# Reshaping a Nanobody Interface on a Maritalea Acetyltransferase

The target is an N-acetyltransferase domain-containing protein from Maritalea, and the sequence shown may be one domain of it. Enzymes of this broad family transfer an acetyl group from acetyl-CoA to a substrate.

Target sequence: MYSSEDTLNAIVDLDIALLKDHTEAAGDHFDRDSHRLALKERFESAEITTVWRDDRLIAYSFIWPKDDCWFVGGFAIHPKHRNAAIMGELMVQLLAHTKAGPARRVESNVYKTNQLSMDFHRKLGFEIIRENEKGVAFSQTIDVLKQHPIVRRAIKRVSRGEINGP

The binder is a nanobody, a single antibody domain that usually recognizes its target through three loops, CDR1, CDR2 and CDR3. Residues are numbered sequentially along each chain, not by an antibody scheme.

Starting design: QVQLQESGGGLVQAGGSLRLSCAASGYTSGIRIMGWYRQAPGKEREFVAAIFGSRGTNYADSVKGRFTISRDNAKNTVYLQMNSLKPEDTAVYYCAALLSLRAGDFYWGQGTQVTVSS

Predicted complex (target, then binder):
Amino acid sequence: MYSSEDTLNAIVDLDIALLKDHTEAAGDHFDRDSHRLALKERFESAEITTVWRDDRLIAYSFIWPKDDCWFVGGFAIHPKHRNAAIMGELMVQLLAHTKAGPARRVESNVYKTNQLSMDFHRKLGFEIIRENEKGVAFSQTIDVLKQHPIVRRAIKRVSRGEINGP
Amino acid sequence: QVQLQESGGGLVQAGGSLRLSCAASGYTSGIRIMGWYRQAPGKEREFVAAIFGSRGTNYADSVKGRFTISRDNAKNTVYLQMNSLKPEDTAVYYCAALLSLRAGDFYWGQGTQVTVSS
């Protein structure tokens, strides 16, 4: 069991490795202390999913209700662990949280400079619903996401006890 | 093995208030989200309210501004304060808990009846 402070620090470190350059290339400022504070505040209002291997955080995401959708923030996977199985593990846990409200769509924002995240969203069947010079908003229904092969395989692995559920 | 026990239901006149409680026991360390659903006769069970993280909340539109969900983590208990009750709020209210294990299905309490008379 990892403490909230340990989890927060691990997320900040992962975000620096994954998002700092993309954020700054898009013309926004990345500041470690401001980012850490925003994450801490998000812990109070959202549900977090984490995946750990060998005491290292390898993936995380936040989900919360926003307007008429479920919004996903910080959907991130460590570069050395970017595979369909880890992506599926995160998605199964995120989608389980959507049972706690009536919204039927999932949305997220991705910087265009973050090609890996752009590719992951396209691979999972998300559609672009808004776009500006810096980034895109992805959206897809929960039903479509649950039917995606990556997600379906991860659901089966959870039911076989090969990975933990939410 | 989580057990959820609701209490606080009853008969109340329109405009009145009730406070529901749901105590969790058993494997409570695995609970991620707690909330309330309700089922009126002849209708499907519908979402009422849920609490995320330490204090994030989600409400059905029909209860926003009238109902407040809260949590006492030390007691593993979630509460639903229901004010300005309407006859349309009449239902069996179920506590629900989402655990971190297995496919993410809710565990359900047995329900507590709320009846709002005009």

Structures and outcomes alike were computed: each verdict reflects how a prediction model judged the interface, and nothing was measured in an assay.

In the starting model, all three loops met the target. In CDR1, the binder's Arg32 formed a salt bridge with the target's Glu47, while Ile33 packed against the target's Glu47, His97 and Ala100. In CDR2, Phe52 lay against the target's Pro65, Trp70 and Ala100, Arg55 paired with the target's Glu44, and Asn58 hydrogen-bonded to the backbone of the target's Ala100. In CDR3, Leu98 rested on the target's His97, and Asp105 and Phe106 both engaged the target's Lys99. The framework residue Phe47 added nonpolar contact with the target's Ala100, Gly101 and Pro102.

Each variant below was compared with the parent, meaning the best design up to that point.

## 1. Phe106 to Trp

This substitution was in CDR3. In the parent, Phe106 packed against the target's Lys99 and made no hydrogen bond.

Predicted binding was improved, and Trp106 was carried forward. The new side chain hydrogen-bonded to the backbone of the target's Ala96 and packed on both Lys99 and Ala100. Two binder contacts with the target's Lys99 disappeared: the backbone hydrogen bond of Gly104 and the salt bridge of Asp105. The likely reason for the net gain is that Trp offers a larger aromatic surface than Phe and can also hydrogen-bond.

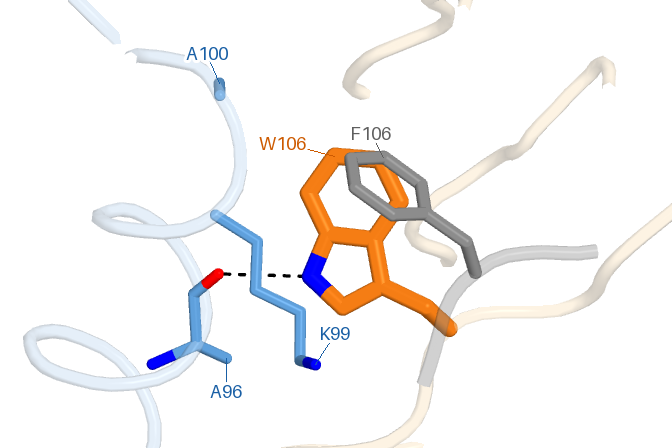
Phe106 to Trp beside the target's Ala96, Lys99 and Ala100; the old side chain is gray, the new one orange and the target's residues blue. Each close-up shows one of several predicted models, with close polar atoms joined by dashes; the text goes by what most predictions agree on, which may be fewer bonds.

## 2. Arg102 to Ser

Arg102, also in CDR3, made only a light contact with the target's Ile163. The substitution replaced a long, positively charged side chain with a small polar one.

The change was predicted to be neutral, so the parent stayed as it was. Ser102 gained a hydrogen bond from its backbone to the target's Gln93. The old side chain had contributed little here, which may be why its removal cost nothing visible.

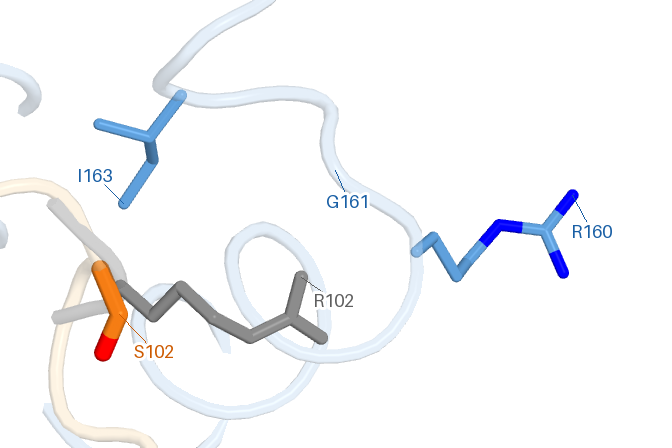
Arg102 to Ser, with the target's Arg160, Gly161 and Ile163.

## 3. Arg32 to Ile, Arg55 to Lys and Asp105 to Glu

Three substitutions were made together. Arg32 in CDR1 packed on the target's Glu47 and formed a salt bridge with it. Arg55 in CDR2 was bound to the target's Glu44 by a salt bridge and by backbone hydrogen bonding. Asp105 in CDR3 had no lasting contact with the target in this parent.

The variant came out behind in the prediction, and none of the three was kept. Ile32 packed on the target's His97 instead, and Lys55 kept only the backbone pairing with Glu44. Glu105 sat against the target's Glu162, which carries the same charge, and Phe52 lost its contact with the target's Ala46. The loss of two salt bridges probably contributed, though the shares of the three substitutions cannot be separated.

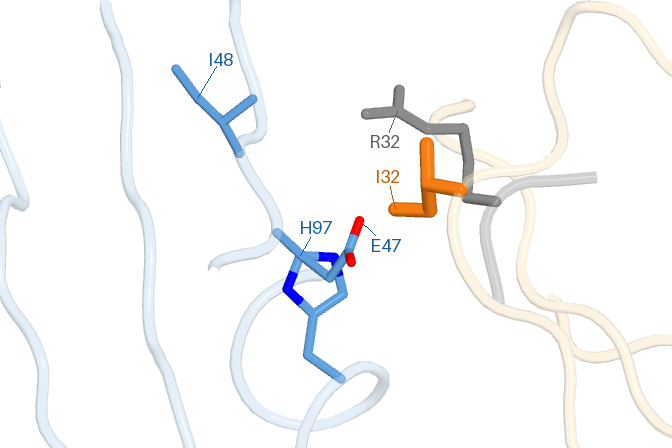
Arg32 to Ile, with the target's Glu47, Ile48 and His97.

## 4. Arg102 to His

Position 102 was changed again, this time to an aromatic, polar residue. The parent's Arg102 still only grazed the target's Ile163.

Predicted binding was essentially unchanged, and the parent was retained. His102 packed on the target's Glu162. One modest contact had apparently replaced another, in keeping with the tolerance seen for Ser.

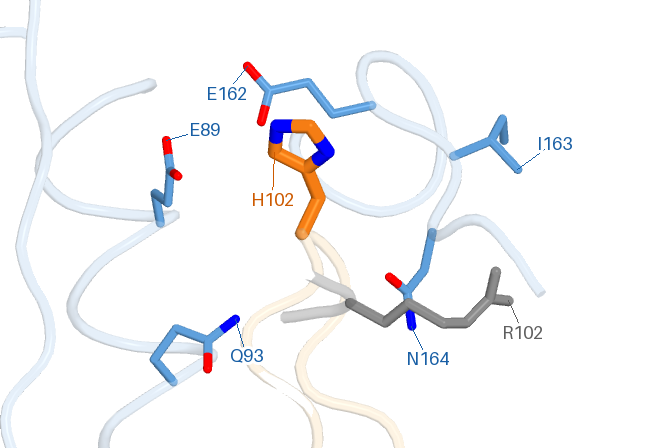
Arg102 to His, with the old binder laid onto the new pose, near the target's Glu89, Gln93, Glu162, Ile163 and Asn164.

## 5. Ser100 to Arg

Ser100 lies in CDR3 and had no steady contact with the target in the parent. The substitution put a long, positively charged side chain in place of a small one.

This was predicted to be strongly deleterious, and Ser100 was kept. The model no longer placed the binder reliably, so no new contacts can be described. As Ser100 had no contact to lose, the added bulk or charge of Arg is the likelier problem.

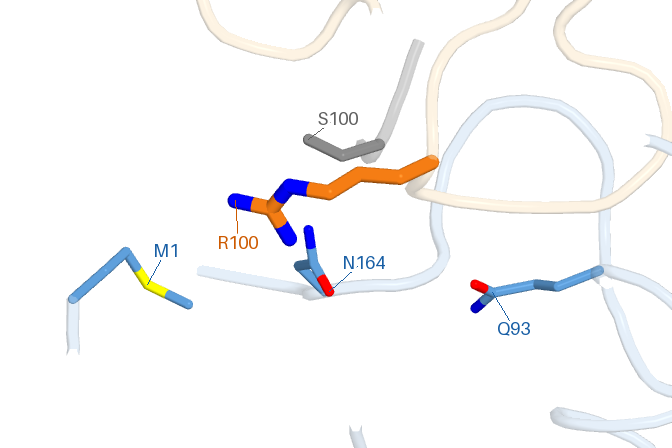
Ser100 to Arg, with the variant laid onto the parent's pose, near the target's Met1, Gln93 and Asn164.

## 6. Arg32 to Ile and Gly104 to Ser

The CDR1 substitution Arg32 to Ile returned, now paired with one in CDR3. Arg32 held its salt bridge with the target's Glu47, while Gly104 lightly touched the target's Val92 and Ala96.

Predicted affinity was far lower, and both parent residues stayed. The prediction gave no dependable docked arrangement. Ile cannot replace the charge of Arg32, which may explain part of the drop, but the contribution of Ser104 remains unknown.

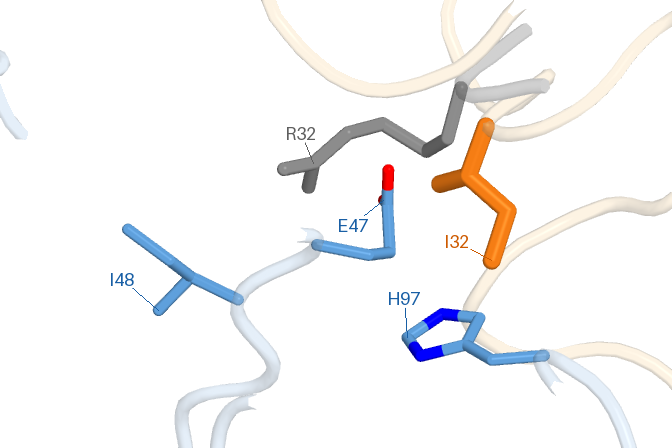
Arg32 to Ile, with the target's Glu47, Ile48 and His97.

## 7. Arg32 to Asn, Ser54 to Arg and Leu98 to Asn

This variant changed one residue in each CDR. Arg32 paired with the target's Glu47. Ser54 hydrogen-bonded with the target's Glu44 through both its backbone and its side chain. Leu98 packed on the target's Ala96 and His97.

The combination was predicted to be severely damaging, and the parent was unchanged. The binder's placement became uncertain, leaving no contacts to interpret. Asn is polar but uncharged, so it could not restore the salt bridge at 32, and at 98 it replaced a nonpolar side chain. Either change may have hurt, as may Arg54.

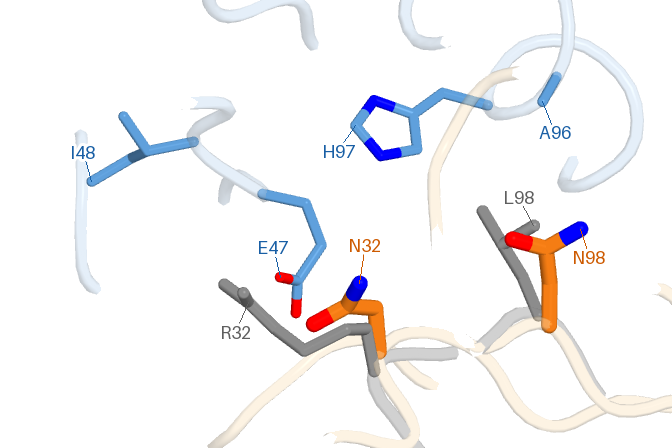
Arg32 to Asn and Leu98 to Asn, with the variant laid onto the parent's pose, near the target's Glu47, Ile48, Ala96 and His97.

## 8. Phe52 to Val and Leu101 to Pro

In CDR2, Phe52 packed on the target's Ser45, Ala46 and Pro65. In CDR3, Leu101 made slight contact with the target's Asn164.

The variant fell far behind in the prediction, and neither substitution was adopted. Its pose could not be trusted. Val is smaller than Phe and not aromatic, while Pro restricts the backbone of a loop; either could be responsible.

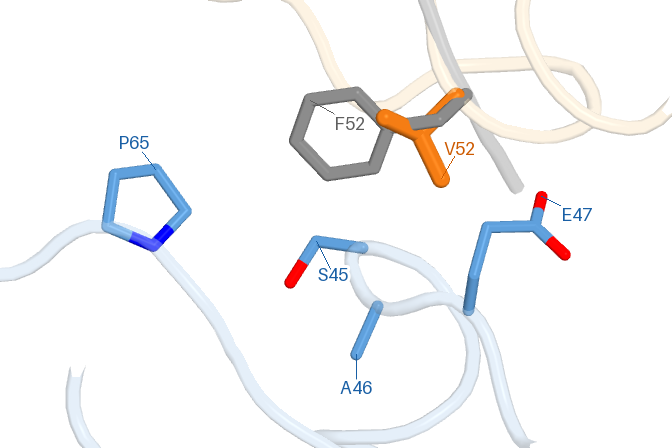
Phe52 to Val, with the variant laid onto the parent's pose, near the target's Ser45, Ala46, Glu47 and Pro65.

## 9. Leu98 to Ser and Ser100 to Asp

Both substitutions were in CDR3. Leu98 covered the target's Ala96 and His97, and Ser100 again had no stable partner on the target.

Predicted binding was greatly reduced, so Leu98 and Ser100 remained. No reliable interface was modelled. Ser98 would supply much less nonpolar surface than Leu, a plausible cause, but the new charge at 100 could have mattered too.

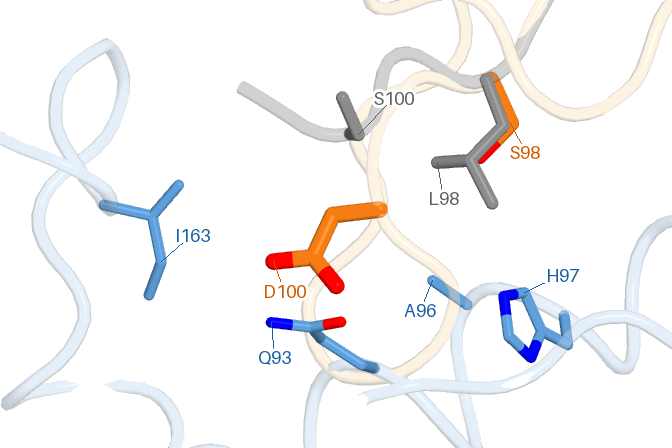
Leu98 to Ser and Ser100 to Asp, with the variant laid onto the parent's pose, near the target's Gln93, Ala96, His97 and Ile163.

## 10. Phe52 to Ile, Ala103 to Thr and Trp106 to Phe

Phe52 packed on the target's Ser45, Ala46 and Pro65. Ala103 made faint contacts with the target's Val92, Gln93 and Val158. Trp106 hydrogen-bonded to the backbone of the target's Ala96 and packed on Lys99 and Ala100; its substitution restored the starting residue.

Taken together, the changes were predicted to be neutral, and the parent went forward unaltered. Ile52 kept its contact with the target's Ala46 and Pro65, Thr103 brushed Val158, and Phe106 packed on Lys99 alone. The salt bridge between the binder's Arg32 and the target's Glu47 was also missing. These losses do not explain the level result; some compensation among the substitutions is possible but was not isolated.

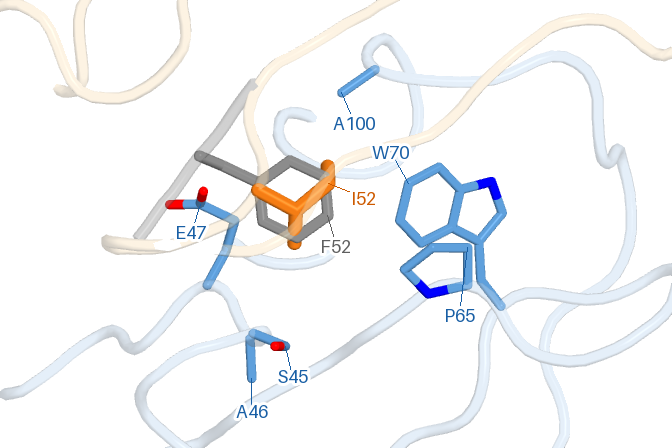
Phe52 to Ile, with the target's Ser45, Ala46, Glu47, Pro65, Trp70 and Ala100.

## 11. Gly53 to Ser and Ala103 to Glu

Gly53 in CDR2 lightly touched the target's Glu44, Ala46 and Glu47. Ala103 in CDR3 was in similarly slight contact with the target's Val92, Gln93 and Val158.

The pair came out ahead in the prediction, and both Ser53 and Glu103 joined the parent. Ser53 hydrogen-bonded to the target's Glu47 through its backbone and its side chain. Glu103 still made only weak contacts, with Val92, Val158 and Ser159. Nearby, Phe52 gained contact with the target's Trp70 and Ser54 with the backbone of Ala46, while Arg55 lost its salt bridge with Glu44. The new polar side chain at 53 is a likely source of the gain, although the two substitutions were not tested apart.

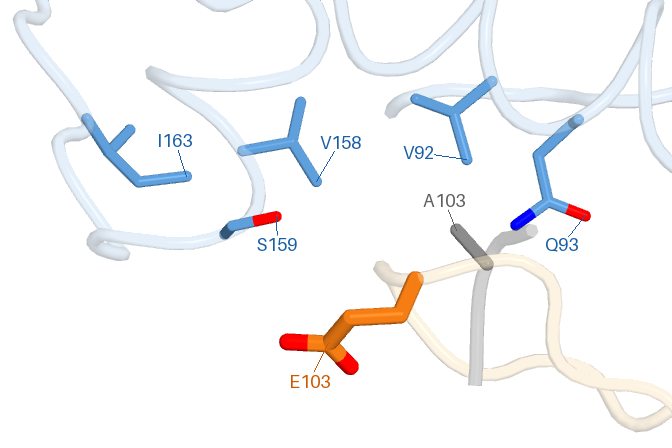
Ala103 to Glu, with the target's Val92, Gln93, Val158, Ser159 and Ile163.

## 12. Arg32 to Phe

In the new parent, Arg32 did more than pair with the target's Glu47. It also hydrogen-bonded to the backbone of the target's Ile48 and to Thr49 and Gln93. Here it was replaced alone, by an uncharged aromatic residue.

Predicted affinity was far lower, and Arg32 was retained. Phe32 packed on the target's Glu47 and His97 but made none of the former polar contacts. The probable reason is that nonpolar surface could not make up for the lost charge and hydrogen bonds.

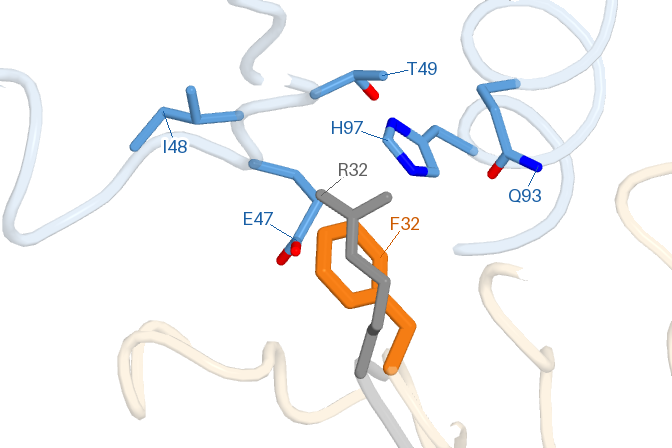
Arg32 to Phe, with the target's Glu47, Ile48, Thr49, Gln93 and His97.

## 13. Leu101 to Thr, Glu103 to Met and Gly104 to Ala

All three substitutions fell in CDR3. Leu101 hydrogen-bonded to the target's Gln93 through its backbone. Glu103 was in slight contact with the target's Val92, Val158 and Ser159, and Gly104 with Val92, Gln93 and Ala96.

The trio was predicted to be advantageous, and Thr101, Met103 and Ala104 all entered the parent. Thr101 preserved the backbone hydrogen bond to Gln93. Met103 packed on the target's Val158 and Ser159, and Ala104 on Val92 and Gln93. Added nonpolar surface at 103 and 104 probably helped, but no single substitution can claim the improvement.

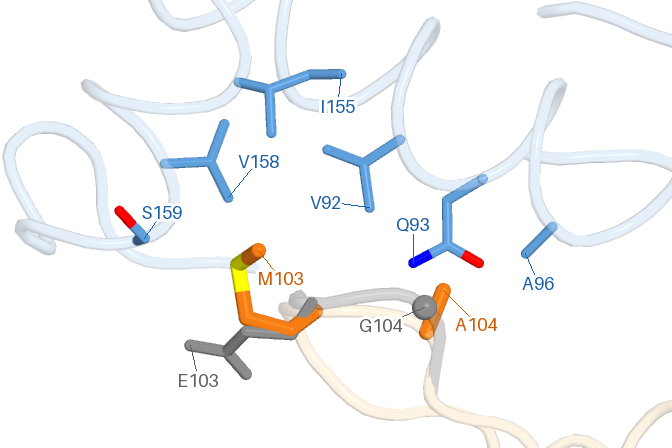
Glu103 to Met and Gly104 to Ala, with the target's Val92, Gln93, Ala96, Ile155, Val158 and Ser159.

## 14. Ser53 to Asp and Ala104 to Gly

Ser53 hydrogen-bonded to the target's Glu47 through its backbone and side chain. Ala104 packed on the target's Val92 and Gln93; its substitution returned the position to Gly.

Predicted binding was sharply reduced, and the parent kept Ser53 and Ala104. The model lost confidence in how the two proteins fit together. Asp53 would put a negative charge near the target's negative Glu47, a likely source of repulsion, though the loss of the Ala104 side chain may also have contributed.

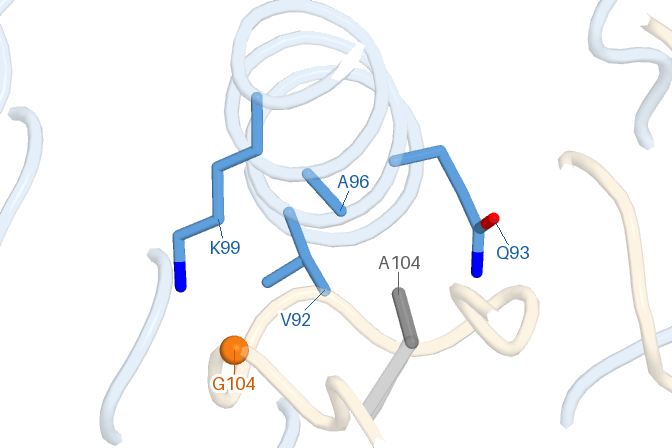
Ala104 to Gly, with the variant laid onto the parent's pose, near the target's Val92, Gln93, Ala96 and Lys99.

## 15. Arg32 to Trp and Asn58 to Tyr

Arg32 joined the target's Glu47 by a salt bridge and hydrogen-bonded to the backbone of Ile48 and to Thr49, Gln93 and His97. Asn58 in CDR2 packed on the target's Pro65 and hydrogen-bonded to the backbone of Ala100.

The double variant was predicted to be highly deleterious, and neither substitution was carried forward. No secure pose emerged. Trp lacks the positive charge of Arg, so the loss at 32 probably mattered; whether Tyr58 did harm as well cannot be told.

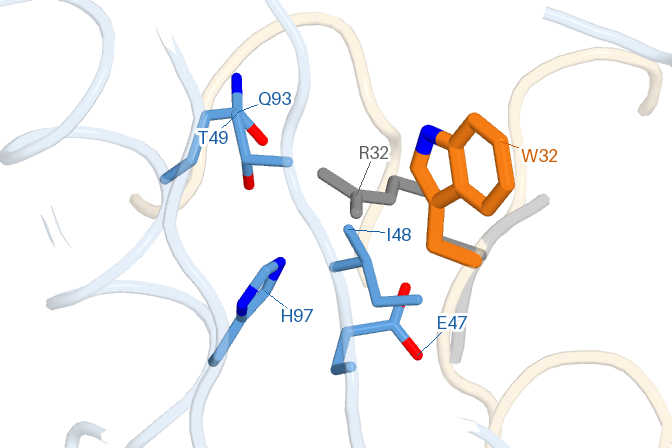
Arg32 to Trp, with the variant laid onto the parent's pose, near the target's Glu47, Ile48, Thr49, Gln93 and His97.

## 16. Ile33 to Phe

Ile33 in CDR1 packed on the target's Glu47, His97 and Ala100. The substitution kept the side chain nonpolar but made it larger and aromatic.

The variant came out far behind in the prediction, and Ile33 stayed. The docked position was no longer well defined. Because both residues are nonpolar, the greater size of Phe is the likelier difficulty.

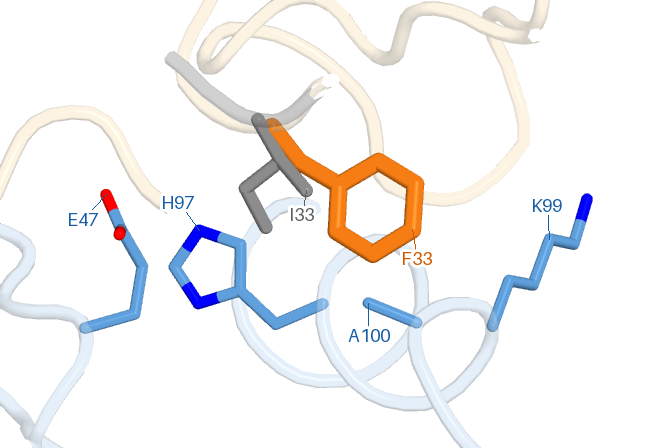
Ile33 to Phe, with the variant laid onto the parent's pose, near the target's Glu47, His97, Lys99 and Ala100.

## The final design

The best design overall was the parent left after the last comparison. It differed from the start by Gly53 to Ser, Leu101 to Thr, Ala103 to Met, Gly104 to Ala and Phe106 to Trp, and its predicted binding was much improved over the starting design.

Final design: QVQLQESGGGLVQAGGSLRLSCAASGYTSGIRIMGWYRQAPGKEREFVAAIFSSRGTNYADSVKGRFTISRDNAKNTVYLQMNSLKPEDTAVYYCAALLSTRMADWYWGQGTQVTVSS

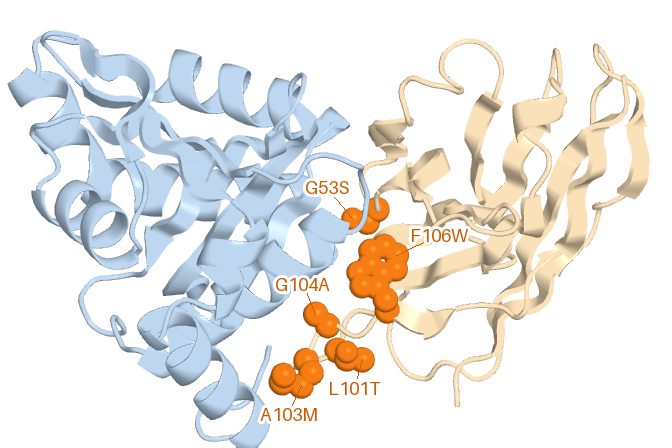
The whole final complex, with the target pale blue, the binder pale orange and the side chains that differ from the start shown as orange spheres.

## What this target wants from a binder

The predictions favored a positively charged anchor at binder position 32. Arg32 met the target's Glu47 and nearby polar groups, and every variant that replaced it, with Ile, Asn, Phe or Trp, lost ground. Only Phe was tested there alone, but that loss was large.

Beside it, position 33 favored Ile, a mid-sized nonpolar residue; the larger Phe was strongly disfavored. Position 98 also appeared to want nonpolar Leu against the target's Ala96 and His97, since both variants with polar replacements fell, though each carried other changes. At 52, Phe remained the safest choice. Val appeared in a failed pair and Ile in a neutral trio, so the need for an aromatic ring is unproven.

Near the target's Glu47, position 53 favored a small polar residue such as Ser. A negative charge there is best avoided, although Asp was tested only alongside another change. At 106, Trp beat Phe when tested alone, yet a return to Phe within a trio was neutral, so the preference is real in the predictions but not absolute.

The rest of CDR3 called for modest, well-fitted side chains. Met103 and Ala104 suited the surface around the target's Val92 and Val158, with the credit shared among substitutions. Position 100 should stay small and uncharged: Arg alone was very damaging, and Asp appeared in a failed pair. Position 102 tolerated Ser and His in an earlier parent, but Arg102 contacts the target's Val158 in the final model, so that freedom may have narrowed. Asn58 also merits keeping for its contacts with the target's Pro65 and Ala100, though its one replacement was never tested alone.

Overall, the predictions favored keeping the charged anchor, filling nonpolar patches without excess bulk, and adding no negative charge beside the target's acidic residues.